The target was a RusA family crossover junction endodeoxyribonuclease from Allisonella, or possibly one domain of it.

Target sequence: MEEVHFIIPGRPVGKGRPRFTKNGHCWTPDRTVAYEREIKLAYWEDYGRRKFSSDKALAVTIVLYYVRPKSMTKAKRLLAQRGILRPIVKPDVDNVVKAILDALNGVAFEDDRQIVQVECEKWYDITEENEGFAYVTIKGWDYNIEETDNG

Starting minibinder sequence: MTKKDVRRVVAYIDILNKQFGGRNVVQELPVDELAEPILAHREAEGHPLDTEEAIRQLKELLRSLR

Predicted complex (target, then binder):
Amino acid sequence: MEEVHFIIPGRPVGKGRPRFTKNGHCWTPDRTVAYEREIKLAYWEDYGRRKFSSDKALAVTIVLYYVRPKSMTKAKRLLAQRGILRPIVKPDVDNVVKAILDALNGVAFEDDRQIVQVECEKWYDITEENEGFAYVTIKGWDYNIEETDNG
Amino acid sequence: MTKKDVRRVVAYIDILNKQFGGRNVVQELPVDELAEPILAHREAEGHPLDTEEAIRQLKELLRSLR
Repeated sequence: MEEVHFIIPGRPVGKGRPRFTKNGHCWTPDRTVAYEREIKLAYWEDYGRRKFSSDKALAVTIVLYYVRPKSMTKAKRLLAQRGILRPIVKPDVDNVVKAILDALNGVAFEDDRQIVQVECEKWYDITEENEGFAYVTIKGWDYNIEETDNG
Repeated sequence: MTKKDVRRVVAYIDILNKQFGGRNVVQELPVDELAEPILAHREAEGHPLDTEEAIRQLKELLRSLR
């Protein structure tokens, strides 16, 4: 397995900060749990049980597609399509990256320490449905070390 | 093409445009070249698309993006 690409449907959701009850208990918000489940299901749908082995270095690219506001004019939609007009709204890029990588840990790869590069961008969703989504690419490589041949 | 296919096309185009310094590769590449990654991806998933129908739907999508 050298490369995977998949779509996570739905609005991007960020990894929330832990919340505390009056008794000091920590819990993860339901939105984050649901999104992490969607991420796993999206990956399993395309790749099943396939996983990068622990000896692979991984580069992750994420493009986040945010729902357009209903008030967006046709002129602004063209700018959004070209990636000139970008969403300056929550959830924050770093929080969404965290949610995606946490959900994929032990699913797409053995351990997130394998990840040596992450790129992420916010775009507006320009599709007719305008439901939001994320596109994830993971590229793996091994160092071609001559262990058994002169290759 | 499904909603998933459309989203893959959108993301593929955006990544290509970024790699080419923000040039609009949609206007510079033949539609059949833009369709090839989708057809290959669907074949690899075991859910192949009909080539002529995929090209037709991709033309419609590209027109709506302009």

All structures and effects on binding described here were computed predictions, and none was measured.

Round 1 applied p.Tyr12Phe to the binder's first helix, where Tyr12 had no consistent contact with the target. The variant ranked far better and became the incumbent. Phe12 made no lasting contact either, but binder Asn17, Gly22 and Asn24 engaged target Gln81 and Arg82, and binder Glu45 no longer lay near the like charge of target Asp46. Some packing on target Tyr65 and Tyr135 was lost. Removing the hydroxyl probably acted indirectly, by altering how the binder settled.

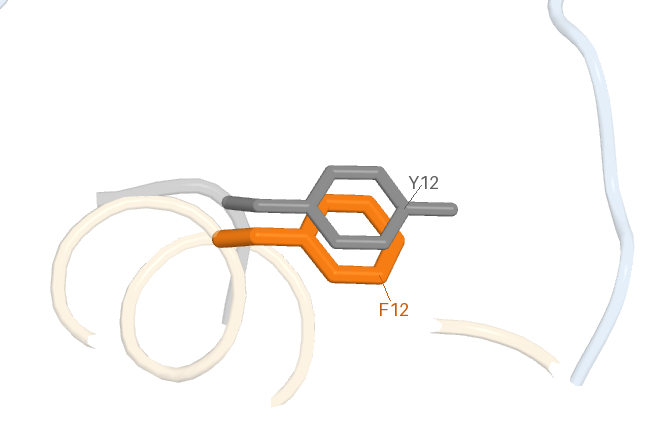
Close-up of p.Tyr12Phe, with the old side chain gray and the new one orange; target residues, blue in these views, are too distant to appear here. In every panel, a dashed line is a polar contact in that particular model; the description keeps to bonds found in a majority of the models.

Round 2 tried p.Arg7Asp + p.Glu45Asp. Binder Arg7 had rested against target Ile7 and Phe133 and formed a salt bridge with Glu131, while binder Glu45, in the second helix, had touched target His5 and hydrogen-bonded to Tyr135. The pair was predicted to weaken binding greatly, and the variant could not be placed reliably. A carboxylate near nonpolar side chains and target Glu131 was a plausible liability, though the two replacements could not be separated.

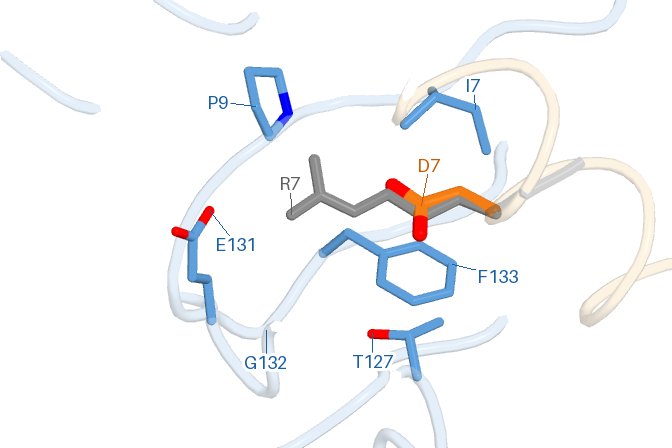
p.Arg7Asp, with the variant overlaid on the earlier pose, near target Ile7, Glu131 and Phe133.

In round 3, the replacements were p.Asp14Trp + p.Arg66Phe. Binder Asp14 had hydrogen-bonded to target Tyr65 and packed against it and Trp123; the terminal Arg66 had made a backbone hydrogen bond to target Lys74. A large reduction in affinity was expected. Trp14 lay against target Thr61, Val63, Glu121 and Trp123, and Phe66 against Gln81, but both hydrogen bonds had gone, as had those from binder Asn17 and Gly22. The added bulk apparently did not make up for these polar contacts.

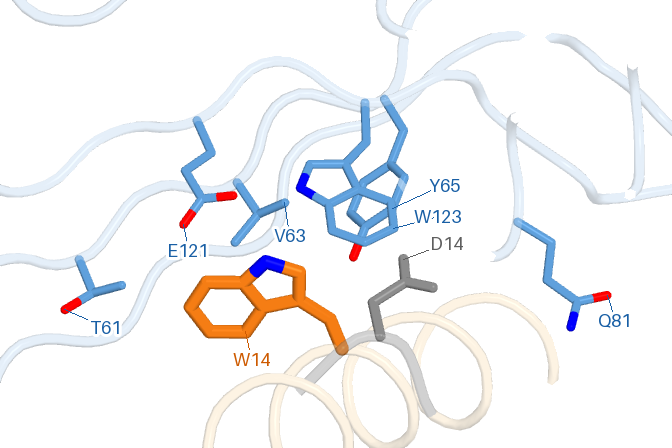
p.Asp14Trp among target Thr61, Val63, Tyr65, Glu121 and Trp123.

Round 4 introduced p.Arg7Asn alone, replacing the binder arginine that spanned target Ile7, Phe133 and Glu131. It ranked worse than the incumbent. Asn7 still touched the two nonpolar residues but lacked the salt bridge. A short polar amide probably suited this nonpolar patch poorly and had no charge pairing to compensate.

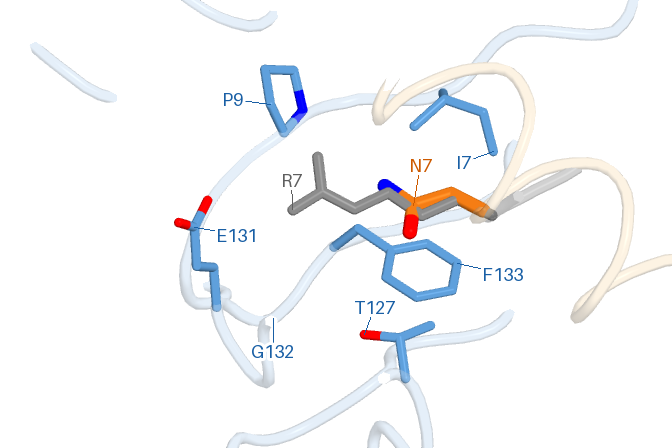
p.Arg7Asn beside target Ile7, Pro9, Glu131 and Phe133.

Round 5 combined p.Arg7Leu + p.Ala11Val + p.Lys18His along the first helix. Besides the Arg7 contacts, this involved Ala11, which sat against target Tyr65 and Tyr135, and Lys18, which formed a salt bridge with target Glu121. Binding was predicted to weaken sharply, and no dependable arrangement of the complex emerged. Branched valine might have crowded the tyrosines, and mostly neutral histidine would be a poor partner for glutamate, but no single cause was established.

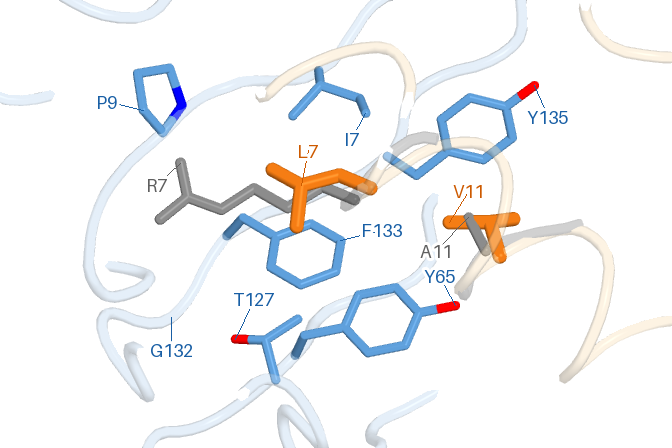
p.Arg7Leu and p.Ala11Val with target Ile7, Tyr65, Phe133 and Tyr135.

Round 6 moved to the loop after the first helix with p.Arg23Tyr + p.Asn24Trp. Binder Arg23 had only grazed target Arg82, whereas Asn24 had packed against it. The design ranked far worse, and its position on the target was uncertain. Two large rings might have been hard to accommodate where this loop met the target's helix.

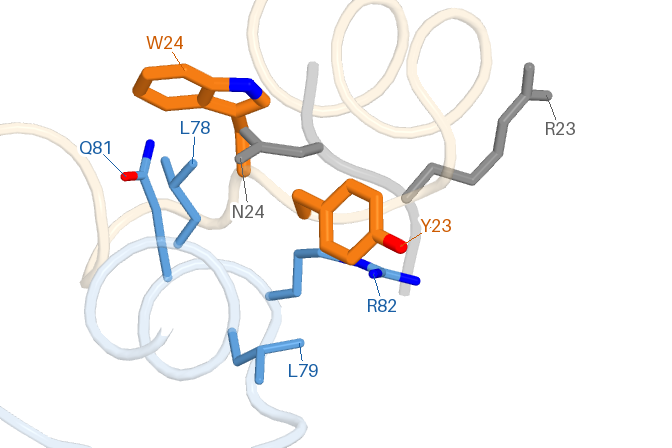
p.Arg23Tyr and p.Asn24Trp, overlaid on the earlier pose, near target Leu78, Leu79, Gln81 and Arg82.

In round 7, p.Lys18Pro replaced the binder's salt-bridge partner for target Glu121. This was expected to reduce affinity substantially. Pro18 held no regular contact, the binder shifted, and its hydrogen bonds to target Gln81 through Asn17 and to Lys74 through Arg66 disappeared. Proline removed both the charge and a backbone hydrogen-bond donor, so helix distortion probably compounded the lost salt bridge.

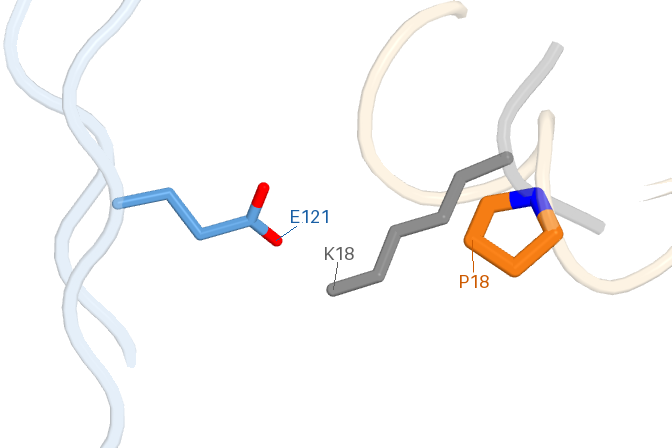
p.Lys18Pro opposite target Glu121.

Round 8 tested p.Val10Ala at a first-helix position that packed against target Ile126. The model predicted much weaker binding and could not settle on a placement. Since only two methyl groups had been removed, valine's nonpolar bulk against this target loop appeared important for seating the helix.

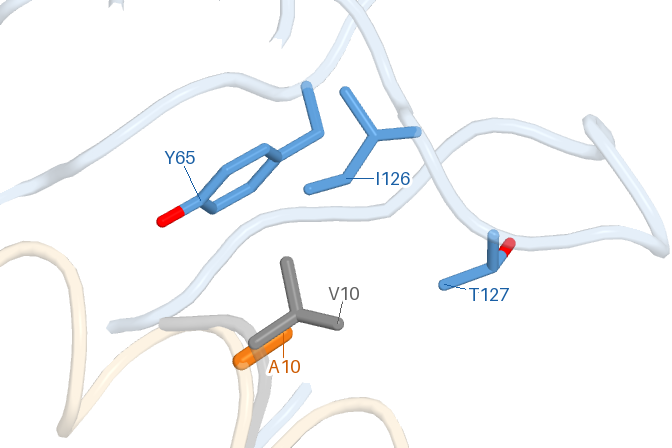
p.Val10Ala with target Tyr65, Ile126 and Thr127.

Round 9 made the replacement p.Lys3Arg near the binder's amino terminus, where Lys3 leaned on target Glu129 and paired with Glu131. The ranking was essentially unchanged, and the incumbent stayed. Arg3 reproduced both interactions, while binder Arg66 gained a backbone hydrogen bond to target Arg77. Either long, positive side chain seemed adequate for this acidic loop.

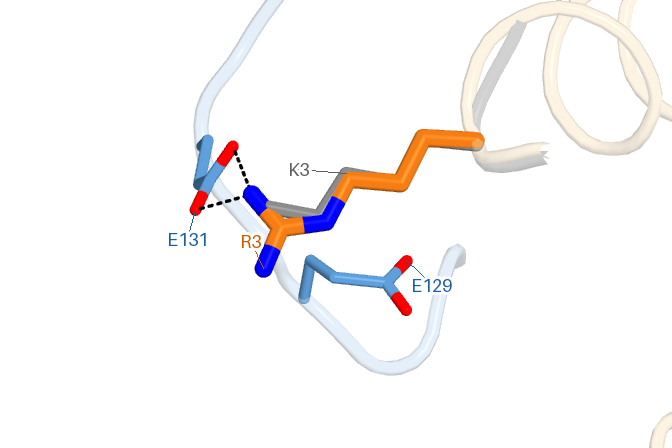
p.Lys3Arg facing target Glu129 and Glu131.

Round 10 paired p.Asn24Trp + p.Val26Thr in the binder's loop, where Asn24 had rested on target Arg82 and Val26 had brushed Gln81. Expected affinity fell steeply. Neither new residue stayed in contact, and the hydrogen bonds from binder Asn17 and Gly22 to target Gln81 and Arg82 were lost, although packing on target Tyr65 and Tyr135 increased. The loop had apparently disengaged. Trp24, shared with round 6, was a suspect but was never tested alone.

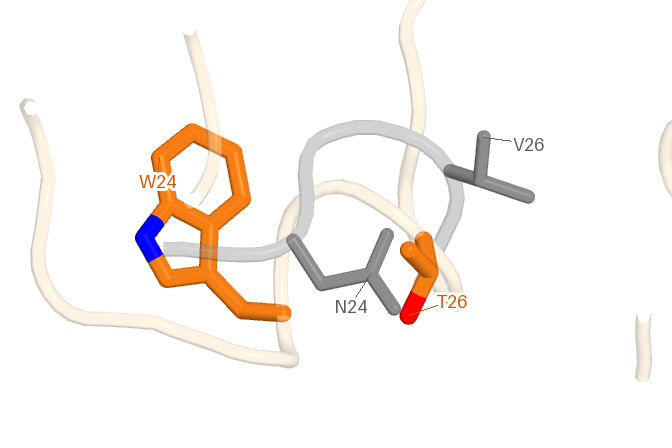
p.Asn24Trp and p.Val26Thr, with the old binder overlaid on the new pose and no target residue near enough to draw.

Round 11 brought p.Arg7Ala + p.Asp14Asn to the first helix. Arg7 had contacted target Ile7, Phe133 and Glu131, and Asp14 had engaged target Tyr65 and Trp123. The combination was predicted to strengthen binding and became the incumbent. Ala7 kept the nonpolar contacts without the salt bridge, and Asn14 preserved the packing and the hydrogen bond to Tyr65. Binder Lys4 gained contact with target Pro9 while losing its salt bridge to Asp46, and binder Asn24 hydrogen-bonded to target Gln81.

The salt bridge at binder position 7 was therefore dispensable in this setting. Alanine might have suited the helix and the nonpolar patch better than asparagine had, and a neutral residue 14 might have been easier to bury, but neither replacement could be credited alone.

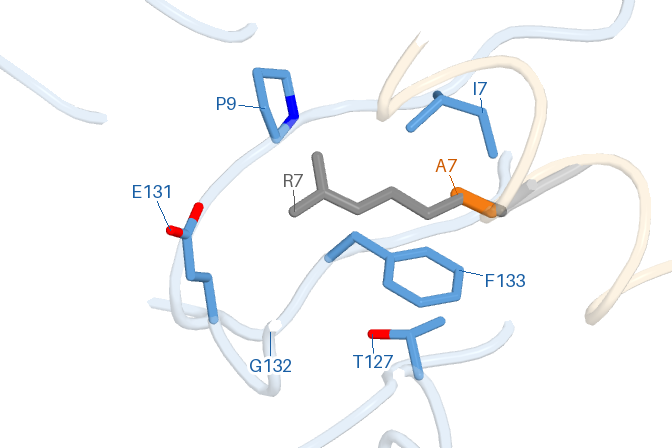
p.Arg7Ala beside target Ile7, Pro9, Glu131 and Phe133.

Round 12 tried p.Lys3Arg + p.Val10Thr + p.Glu45Asp. Binder Lys3 had engaged target Glu129 and Glu131, Val10 had packed against target Ile126 and Thr127, and binder Glu45 had hydrogen-bonded to target His5 and Tyr135. The result ranked far below the incumbent. Arg3 kept only the salt bridge, Thr10 retained its neighbors and added target Phe133, and Asp45 kept its hydrogen bonds. Contacts with target Pro9, Arg77 and Leu78 were lost elsewhere. These changes did not clearly explain so large a drop. As Arg3 had been neutral earlier, suspicion fell on the hydroxyl at position 10 or the shorter acid at 45.

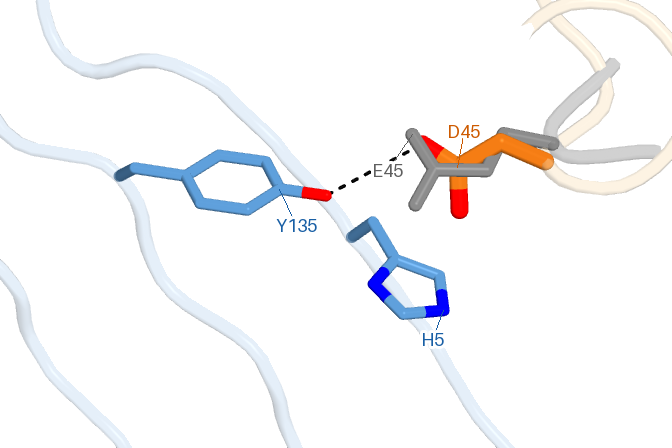
p.Glu45Asp with target His5 and Tyr135.

Round 13 consisted of p.Ala7Tyr + p.Pro37Arg + p.His41Met. Binder Ala7 had touched target Ile7 and Phe133; in the second helix, Pro37 had no persistent contact and His41 only skimmed target Tyr135. The set was expected to enhance affinity, and all three were carried forward. Tyr7 extended across target Ile7, Pro9, Thr127 and Phe133, and binder Val10 gained target Tyr65 and Phe133, though binder Lys3, Asn14 and Lys18 lost some packing. Arg37 and Met41 made no sustained contact. The ring plausibly filled the patch more fully, but removing a helical proline might also have helped.

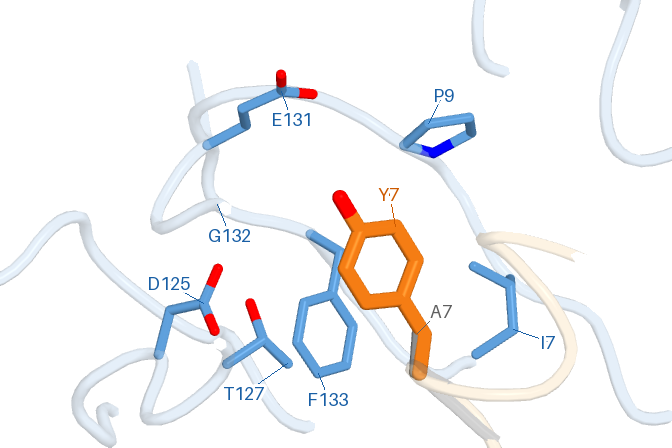
p.Ala7Tyr among target Ile7, Pro9, Thr127 and Phe133.

In round 14, p.Arg42Asn altered a second-helix residue with no regular target contact. The variant ranked better and took over as incumbent. Asn42 also stayed clear of the target. Binder Ile15 gained packing on target Tyr135 and binder Leu65 on target Ile126, while binder Arg8 and His47 let go of target Asp46. Direct contacts did not explain the gain, which might have reflected a small adjustment of the helices.

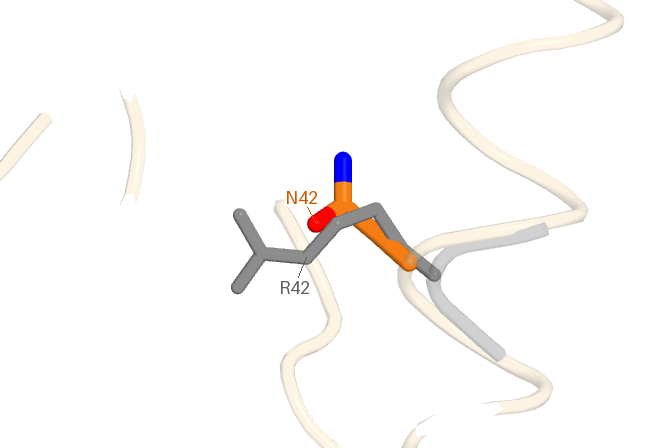
p.Arg42Asn, with no target residue within drawing range.

Round 15 examined p.Glu45Val, where the binder's glutamate had both packed against and hydrogen-bonded to target His5 and Tyr135. Predicted binding stayed about level, so the incumbent was retained. Val45 touched only His5, and binder Phe12 and Ile15 lost contact with Tyr135. The hydrogen bonds seemed to add little net benefit, perhaps because they barely repaid the cost of taking a carboxylate out of water.

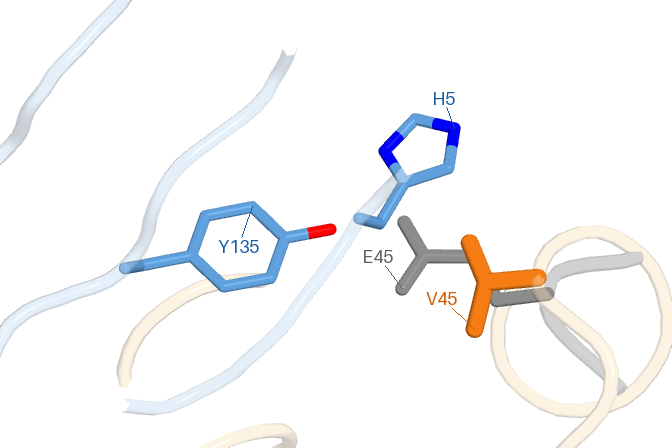
p.Glu45Val beside target His5 and Tyr135.

Round 16 applied p.Tyr7Trp + p.Arg8Asn. Binder Tyr7 had covered target Ile7, Pro9, Thr127 and Phe133, and Arg8 had lain against target Ile7. The pair was predicted to weaken binding. Trp7 lost Thr127, while Asn8 still touched Ile7. Binder Lys4 traded target Pro9 for a salt bridge with Asp46, and binder Glu45 lost packing on target Tyr135. The larger ring might have fitted less well, or asparagine might have destabilized the helix.

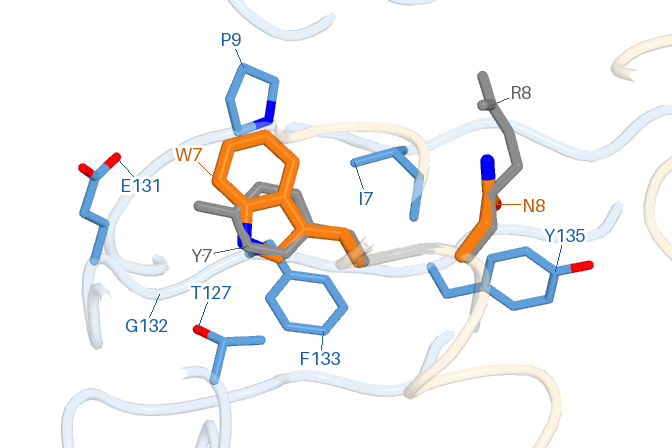
p.Tyr7Trp and p.Arg8Asn near target Ile7, Pro9, Thr127 and Phe133.

The best design was the incumbent from round 14, carrying p.Arg7Tyr + p.Tyr12Phe + p.Asp14Asn + p.Pro37Arg + p.His41Met + p.Arg42Asn. It ranked far better than the starting design, with a confidently predicted interface.

Final sequence: MTKKDVYRVVAFINILNKQFGGRNVVQELPVDELAERILAMNEAEGHPLDTEEAIRQLKELLRSLR

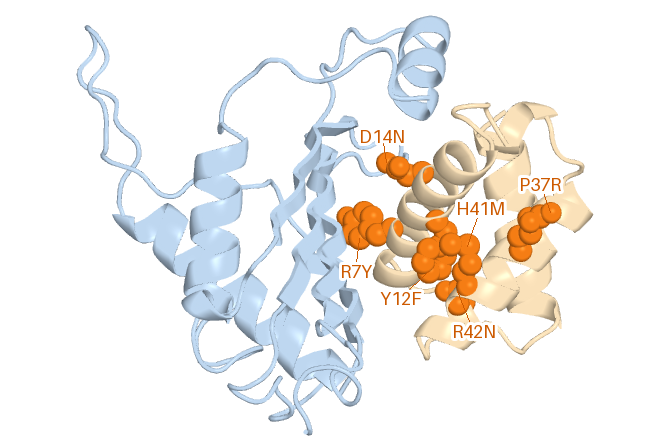
The final complex, with the target pale blue, the binder pale orange and side chains that differ from the start shown as orange spheres.

Overall, the predictions favored a first helix laid across the target's strands and the neighboring loop. At its center, they favored tyrosine at binder position 7 over target Ile7, Pro9, Thr127 and Phe133, and nonpolar valine at 10 against target Tyr65, Ile126 and Phe133. The best design also placed Ala11, Phe12 and Ile15 against target Tyr135, and a compact Asn14 that hydrogen-bonded to target Tyr65. Positive side chains flanked this core, with lysine or arginine at 3 for target Glu131, Lys4 for target Glu45 and Lys18 for target Glu121. Binder Asn24 and Leu65 added contacts with target Arg82 and Gln81. Binder position 45 accepted glutamate or valine, and salt bridges to target Asp46 appeared unnecessary.

The clearest replacements to avoid, each tested alone, were asparagine at binder position 7, alanine at 10 and proline at 18. Tryptophan at 7, 14 or 24 and aspartate at 45 were disfavored only in combinations, so those warnings were less certain. Positions 12 and 42 improved the ranking without touching the target when they were changed, so the predictions also favored attention to residues beyond the direct contacts.